Reading a minibinder interface on a Mor family protein

A single tryptophan, the only one in the target sequence, marks a largely helical site where hydrophobic side chains lie near acidic ones. The target is a Mor transcription activator family protein from Desulfovibrio, possibly just one domain of it, and the binder is a 79-residue miniprotein. All structures and binding effects here are computed rather than measured, and they may be mistaken.

Target sequence: MTTSPSDEFLADLEQVLKDQGVEPDKARAAAVAIGVQWGGQSVYIRLRGLYLARAIAAAFDGSNAGELATRFRVSRAQVYKLLARVRGADKPAAPQLEQARLPGT

Starting binder: MSEFIKKLEREADRIFEELKGSKLGESAARLQRSRKRQLKALEEAAAENGDEEESDAEYRSFFRINLAAFELLRELANQ

Predicted structure:
């Protein structure tokens, strides 16, 4: 499973900034700031969905989709959709975006 | 809408051309390759998705993100 194209591009920006000597936490913050500032509501929803998909995939045992739907407040169809998003098991996980929020947001 | 997106694309390309000759030329080339790769991935995902409003918002977001990234590199190159 790969992240969104915008997430992958921003991960590459983060790496380029680090290669130029930008402090790693600042490189991450800049990439996140650009994603939040210019991505709007739809990018923010997708980033949230990625974290949700990973949490569901980590808890899924093959038969508990109904419990996960209740736990994470989504439909059963959404659980399977999110699992399909993550099933590219031979692809690395996207960078984490929990430190995505800028101070003062 | 597609004209707005074309403007964003043209501006990002213009900044890339400026950066090619700068100390950040290799960094800019790396981002340009990433931009092209991810645009293709976006187009493939949009074809599979079927939600035109979500796809349009994703294209607008993608090109705005590209432009901001090249603007940041230009700022760094000027330091």
């Amino acid at each position: 499973m790969t992240t969104s194209p915008s997430d992958e591009f921003l991960a590459d920006l983060e790496q380029v900034l680090k290669d130029q000597g930008v402090e790693p936490d600042k490189a991450r913050a800049a990439a996140v700031a650009i994603g939040v500032q210019w991505g709007g509501q739809s990018v923010y929803i997708r980033l949230r969905g990625l974290y949700l998909a990973r949490a569901i995939a980590a808890a899924f045992d093959g038969s508990n989709a109904g419990e996960l739907a209740t736990r994470f407040r989504v439909s059963r169809a959404q659980v399977y959709k999110l699992l399909a998003r993550v099933r590219g098991a031979d692809k690395p996980a996207a960078p984490q975006l929990e430190q995505a929020r800028l101070p003062g947001t | 809408m597609s004209e707005f997106i074309k403007k964003l694309e043209r501006e990002a390309d213009r900044i890339f051309e400026e950066l090619k000759g700068s100390k950040l030329g290799e960094s800019a080339a790396r981002l340009q390759r990433s931009r092209k790769r991810q645009l293709k991935a976006l187009e493939e995902a949009a074809a599979e998705n079927g939600d035109e409003e979500e796809s349009d918002a994703e294209y607008r977001s993608f090109f705005r993100i590209n432009l901001a990234a090249f603007e940041l590199l230009r700022e760094l190159a000027n330091q």

The binder faces the target with its second and third helices. Every mutation is made in the binder, and each candidate is compared with the reference, the best design so far.

1. How should we characterise the predicted effect of Gln38Asn with Tyr59Phe? Result: favourable, binding is predicted to improve. Gln38, in the second helix, lies against the target's Pro5, Glu8 and Phe9, while the shorter Asn keeps only Pro5. Position 59, in the third helix, has no lasting target contact with or without its hydroxyl. The contacts do not explain the gain, and neither mutation can be credited alone. Both carry forward into the new reference.

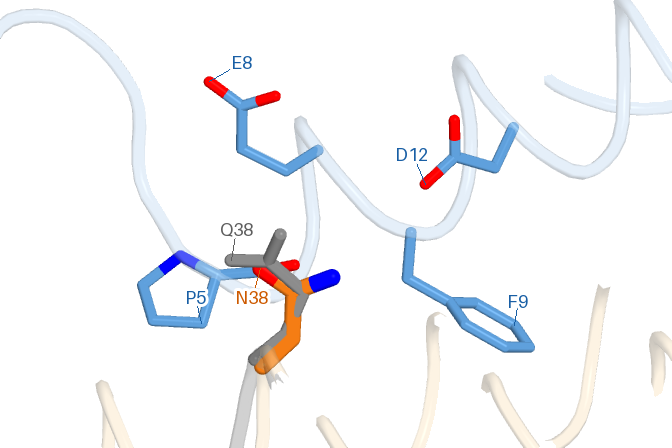
Gln38Asn beside target Pro5, Glu8, Phe9 and Asp12, with the old side chain gray, the new one orange and the target's residues blue. Dashes in these pictures mark polar contacts in a single prediction; the description keeps to bonds found in a majority of the models.

2. Which tag fits Ala68Tyr with Ala69Trp: better, worse or tie? Result: worse, and by a wide predicted margin. In the reference's third helix, Ala68 rests on the target's Ile34, and Ala69 on its Phe9 and Leu13. With the aromatic pair, no reliable bound arrangement emerges. Alanine lets a helix approach closely, so one or both rings probably lack room.

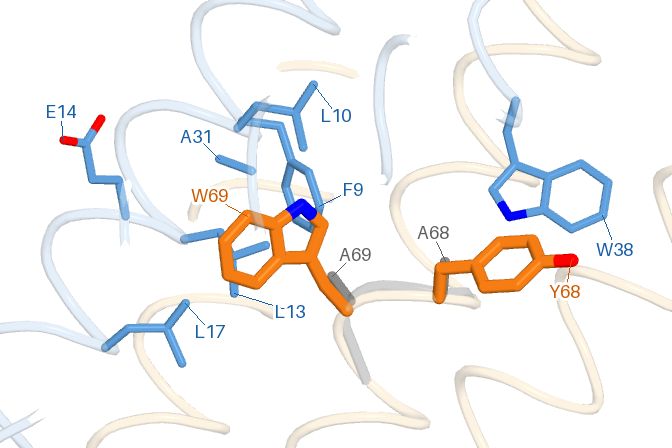
Ala68Tyr and Ala69Trp, laid onto the earlier pose, near target Phe9, Leu13, Leu17 and Trp38.

3. What verdict describes the predicted binding consequence of Leu31Met with Arg35Trp? Result: decline, and a steep one. Leu31, in the second helix, nestles among the target's Phe9, Asp12 and Leu13, and Arg35 also leans on that phenylalanine. The candidate cannot be placed on the target with confidence. Losing leucine's branched shape or adding a broad indole may spoil the fit, but we cannot tell which.

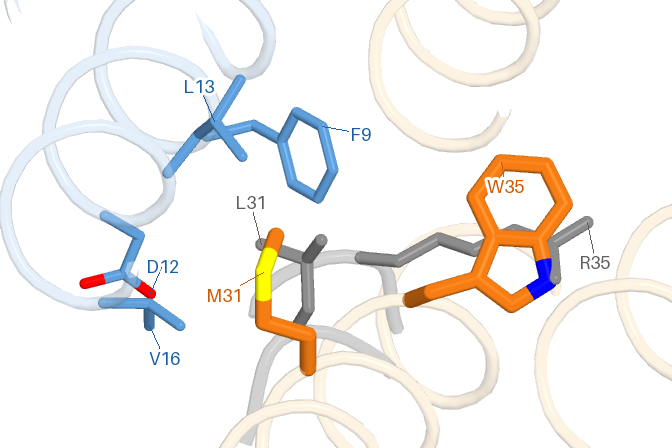
Leu31Met and Arg35Trp with target Phe9, Asp12, Leu13 and Val16.

4. How would binding shift if the binder took on Asn38Phe and Asp51Gly? Result: it is predicted to weaken greatly. Where Asn38 meets only the target's Pro5, Phe also reaches Ser6, Phe9 and Leu47. Despite some gains elsewhere, the binder's Leu42 and Phe62 both leave target Pro5, and Phe62 leaves Ser6 too, suggesting that the ring displaces its neighbours. Position 51 stays clear of the target, though glycine could loosen its loop.

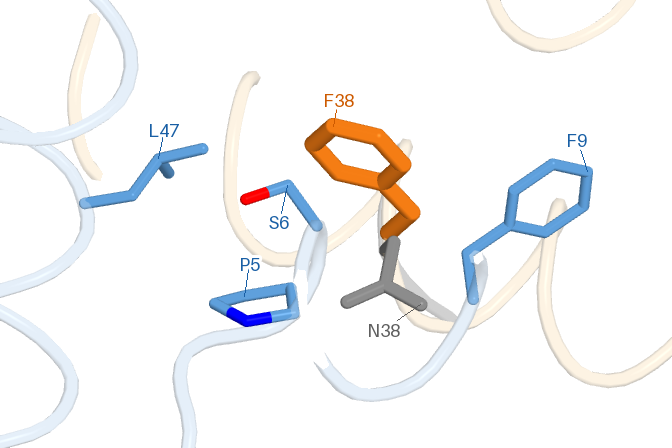
Asn38Phe, with the old binder laid onto the new pose, beside target Pro5, Ser6, Phe9 and Leu47.

5. Will Leu42Trp with Leu73Trp let the binder engage the target more strongly? Result: no, far less strongly in the prediction. Leu42, in the second helix, covers the target's Pro5, while Leu73, in the third, only grazes its Val16 and Leu17. The tryptophans yield no dependable model of the complex. Their bulk may disturb either the interface or the binder's own packing.

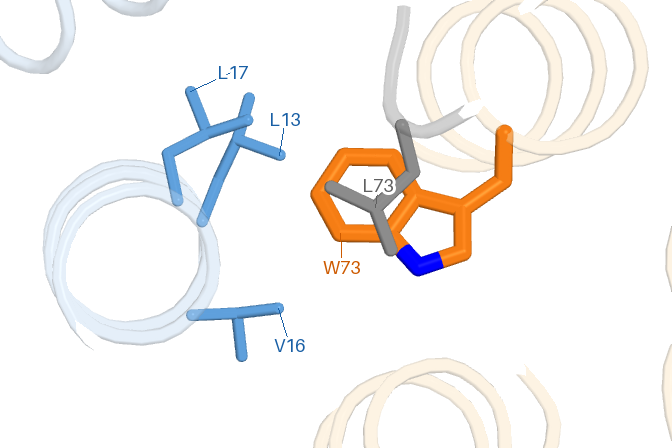
Leu73Trp next to target Leu13, Val16 and Leu17.

6. What is the character of the effect of Ser27Ala with Ala41Arg? Result: favourable, with better predicted binding. Both sit in the second helix. Ala41 hardly reaches the target's Pro5, but Arg lies against it, hydrogen-bonds to the Thr3 backbone and forms a salt bridge with Glu8. The binder's Arg37 and Asn38 also pick up that glutamate. Position 27 trades a hydrogen bond to target Gln20 for simple packing. Arginine's reach and charge plausibly suit this acidic edge, although helix-favouring alanine may contribute. Both mutations join the reference.

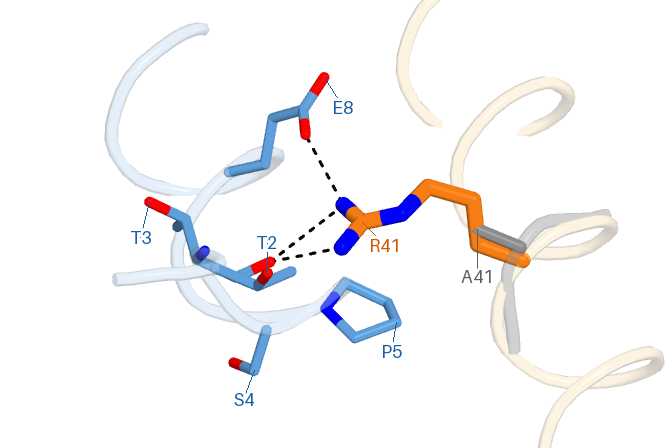
Ala41Arg beside target Thr3, Pro5 and Glu8.

7. Is Arg35Ile with Arg41Lys better, worse or a tie? Result: worse, by prediction. Ile35 touches the target's Phe9, as Arg35 does. Lys41 preserves the salt bridge to target Glu8 but gives up the Thr3 hydrogen bond and the Pro5 packing. The binder's Phe62 also loses Pro5, and its Asn66 loses Phe9. Positive charge alone may not replace arginine's broad, hydrogen-bonding tip, though Ile35 could share the cost.

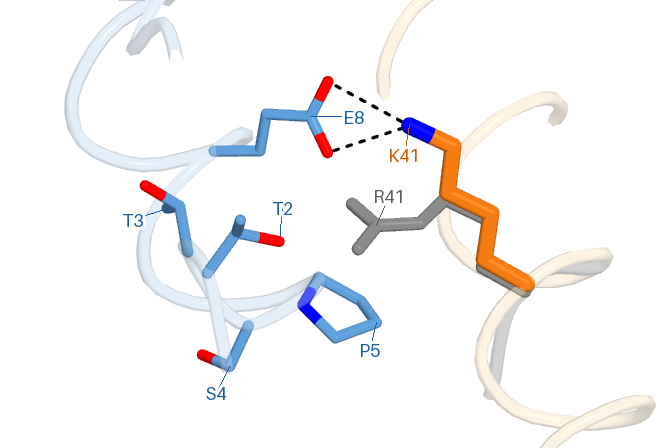
Arg41Lys near target Thr3, Pro5 and Glu8.

8. What change in binding is expected from Ala27Pro with Arg64His? Result: none, or close to it. Pro27 meets the target's Gln20 just as alanine does, and His64, in the third helix, takes over arginine's place against target Trp38. Proline is often tolerated near the start of a helix, and a histidine ring can lie against an indole. The reference stays as it is.

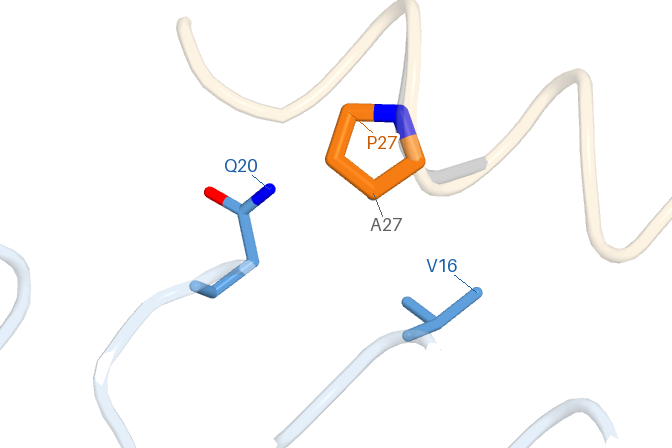
Ala27Pro, with the old binder laid onto the new pose, beside target Val16 and Gln20.

9. Which way would binding move with Arg41Glu and Leu73Phe? Result: it would likely weaken. Glu41 merely brushes the target's Pro5 and loses arginine's links to Thr3 and Glu8, while the binder's Asn38 also leaves Glu8. Phe73 packs more fully than leucine, against target Leu13, Val16 and Leu17, yet the pair still falls short. An acid facing an acidic patch is the likelier cause.

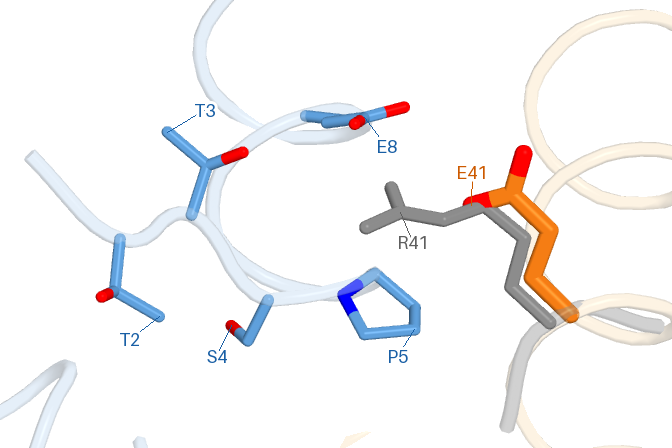
Arg41Glu near target Thr3, Pro5 and Glu8.

10. Will the binder hold the target more tightly with Arg41Lys and Phe62Asp? Result: no, it is predicted to hold much less tightly. Lys41 keeps the target's Pro5 and Glu8 but again misses the Thr3 backbone. In the third helix, Asp62 exchanges phenylalanine's packing on target Pro5 and Ser6 for a hydrogen bond to Ser6. The binder's Arg37 loses its salt bridges to target Glu8 and Asp12. The drop exceeds that of candidate 7, which also has Lys41, hinting that a charged group is a poor substitute for the ring.

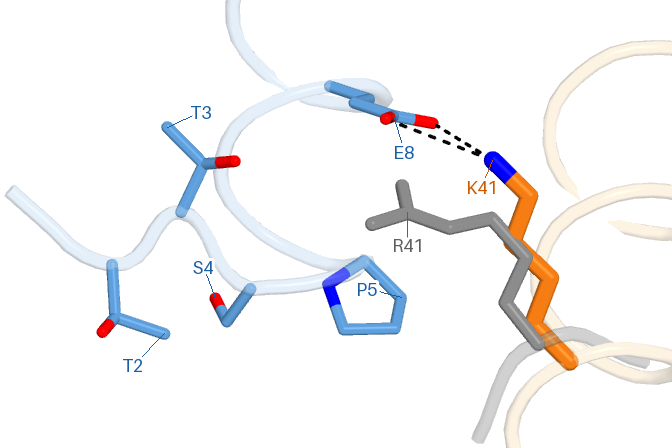
Arg41Lys with target Thr2, Thr3, Ser4, Pro5 and Glu8.

11. How do we characterise Ile65Val with Leu73Ala? Result: very unfavourable, as predicted binding suffers badly. Ile65, in the third helix, fits among the target's Phe9, Leu10, Ile34 and Trp38. Valine, a carbon shorter, no longer reaches Ile34. Ala73 loses even leucine's light touch on the target, and the binder's Arg37 lets go of target Glu8. Trimming both side chains probably leaves hydrophobic space unfilled.

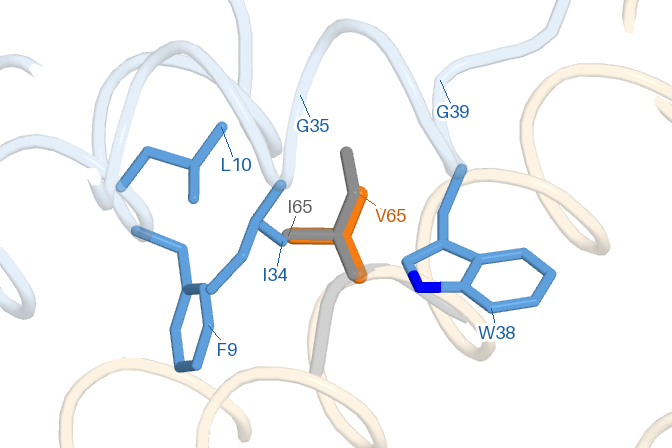
Ile65Val, with the old binder laid onto the new pose, among target Phe9, Leu10, Ile34 and Trp38.

12. Better, worse or tie: where does Ala27Leu with Phe62Tyr fall? Result: a predicted tie. Leu27 retains the target's Gln20 and adds Val16, which the binder's Leu73 now also presses against. Tyr62 keeps phenylalanine's contacts with target Pro5 and Ser6. Preserving the ring seems sufficient here, and the extra packing brings no net advantage, so neither mutation is kept.

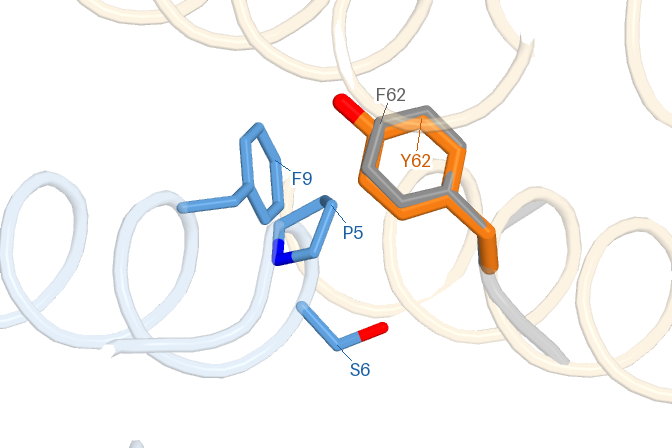
Phe62Tyr, with the old binder laid onto the new pose, against target Pro5, Ser6 and Phe9.

13. Which verdict sums up the modelled consequence of Ser34Gln with Arg41Asp? Result: decline. In the second helix, Gln34 touches the target's Phe9 and Asp12 but lacks serine's hydrogen bond to Asp12. Asp41 replaces arginine's contacts with a negative charge close to target Glu8. The binder's Arg37 loses its salt bridges, although its Arg30 gains one to target Asp12. Repulsion is a reasonable inference, but the missing serine bond may matter too.

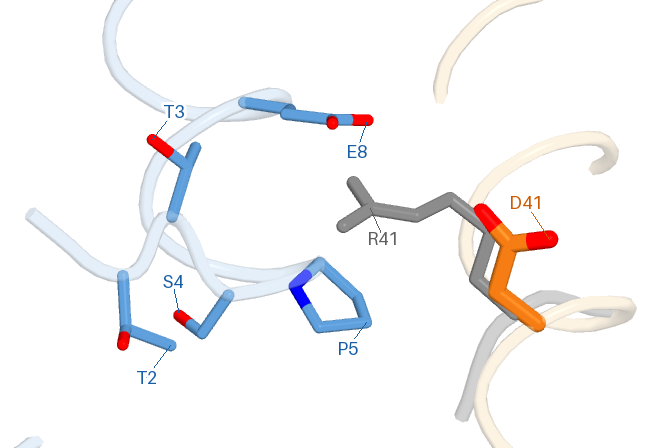
Arg41Asp near target Thr3, Pro5 and Glu8.

14. What would happen to binding if the binder adopted Arg30Asn and Leu72Asp? Result: it would probably weaken severely. Arg30, in the second helix, lies along the target's Val16 and pairs with Asp19. Leu72, in the third, rests on target Leu17. The candidate gives no trustworthy bound structure. Asparagine cannot form the salt bridge, and aspartate would put a charge against a hydrocarbon surface, so either could be responsible.

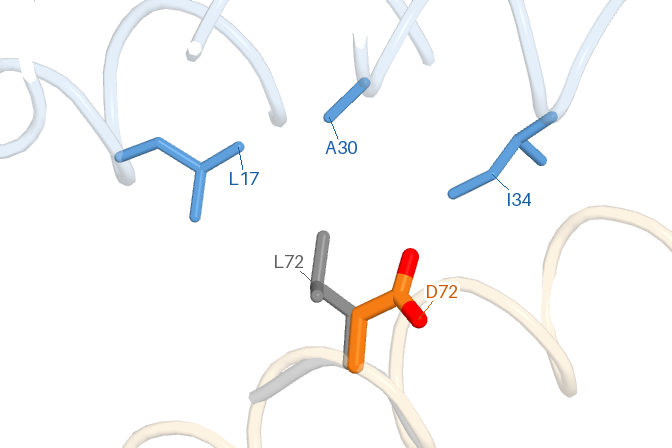
Leu72Asp, laid onto the earlier pose, near target Leu17, Ala30 and Ile34.

15. Will Arg35Tyr with Arg37His give a stronger grip on the target? Result: no, about as strong in the prediction. In the second helix, Tyr35 maintains the contact with target Phe9. His37 replaces salt bridges to target Glu8 and Asp12 with a hydrogen bond to Glu8, and the binder's Phe62 slips off target Ser6. Those salt bridges appear dispensable, unless tyrosine offsets their loss. The reference is unchanged.

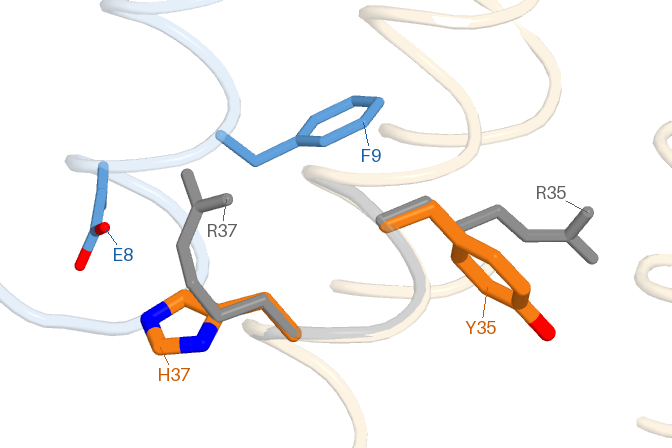
Arg35Tyr and Arg37His, with the old binder laid onto the new pose, beside target Glu8 and Phe9.

16. How is the effect of Ile65Met with Leu67Ile best characterised? Result: favourable, since modelled binding improves. Met65 retains the target's Leu10, Ile34 and Trp38, and exchanges Phe9 for Ser6. The binder's Phe62 moves from target Pro5 onto Phe9, while its Ser61 loses a hydrogen bond to the target's Gly40 backbone. Position 67, also in the third helix, makes no persistent target contact either way. Flexible methionine may fit the pocket better, though an indirect effect of Ile67 remains possible. Both mutations are kept.

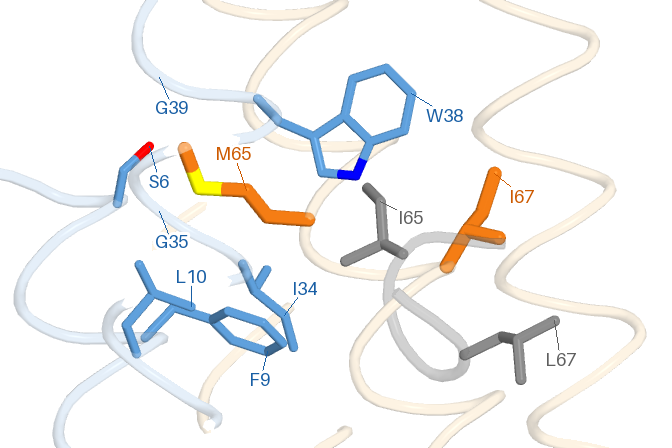
Ile65Met and Leu67Ile, with target Ser6, Phe9, Leu10, Ile34 and Trp38.

Candidate 16 is the best design overall, combining Ser27Ala, Gln38Asn, Ala41Arg, Tyr59Phe, Ile65Met and Leu67Ile. It is predicted to bind far better than the starting design, and its interface is modelled with confidence.

Final binder: MSEFIKKLEREADRIFEELKGSKLGEAAARLQRSRKRNLKRLEEAAAENGDEEESDAEFRSFFRMNIAAFELLRELANQ

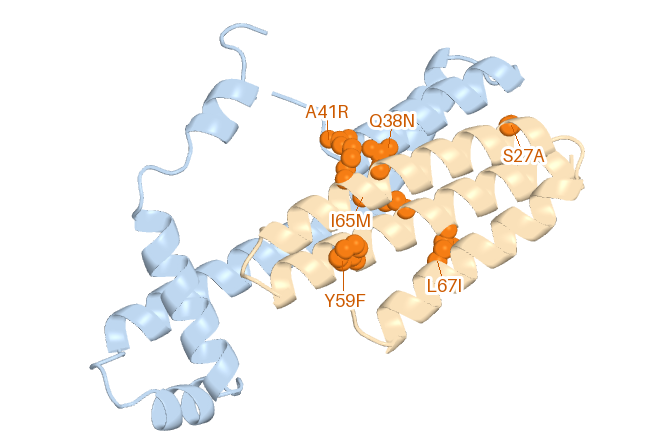
The final complex, with the target pale blue, the binder pale orange and the side chains that differ from the start as orange spheres.

So what does this target want? Mutations come in pairs throughout, so preferences at single positions are inferences. The predictions favour a closely fitted hydrophobic centre: binder Met65 against target Leu10, Ile34 and Trp38, Leu31 against target Phe9 and Leu13, and Leu72 against target Leu17. They also favour an aromatic ring at binder position 62 and small side chains at 68 and 69.

Around that centre, they favour binder Arg41 reaching the target's Glu8 and Thr3 backbone, with Asn38 and Leu42 covering target Pro5. The best design also keeps Ser34 on target Asp12 and Arg30 on target Asp19. Binder positions 27, 35, 37 and 64 tolerate some substitutions.

The predictions argue against acids at binder positions 41, 62 and 72, shrinking 65 and 73 together, and large rings at 38, 42, 68, 69 or 73. Extra contacts alone do not ensure better predicted binding; shape and charge have to suit the surface.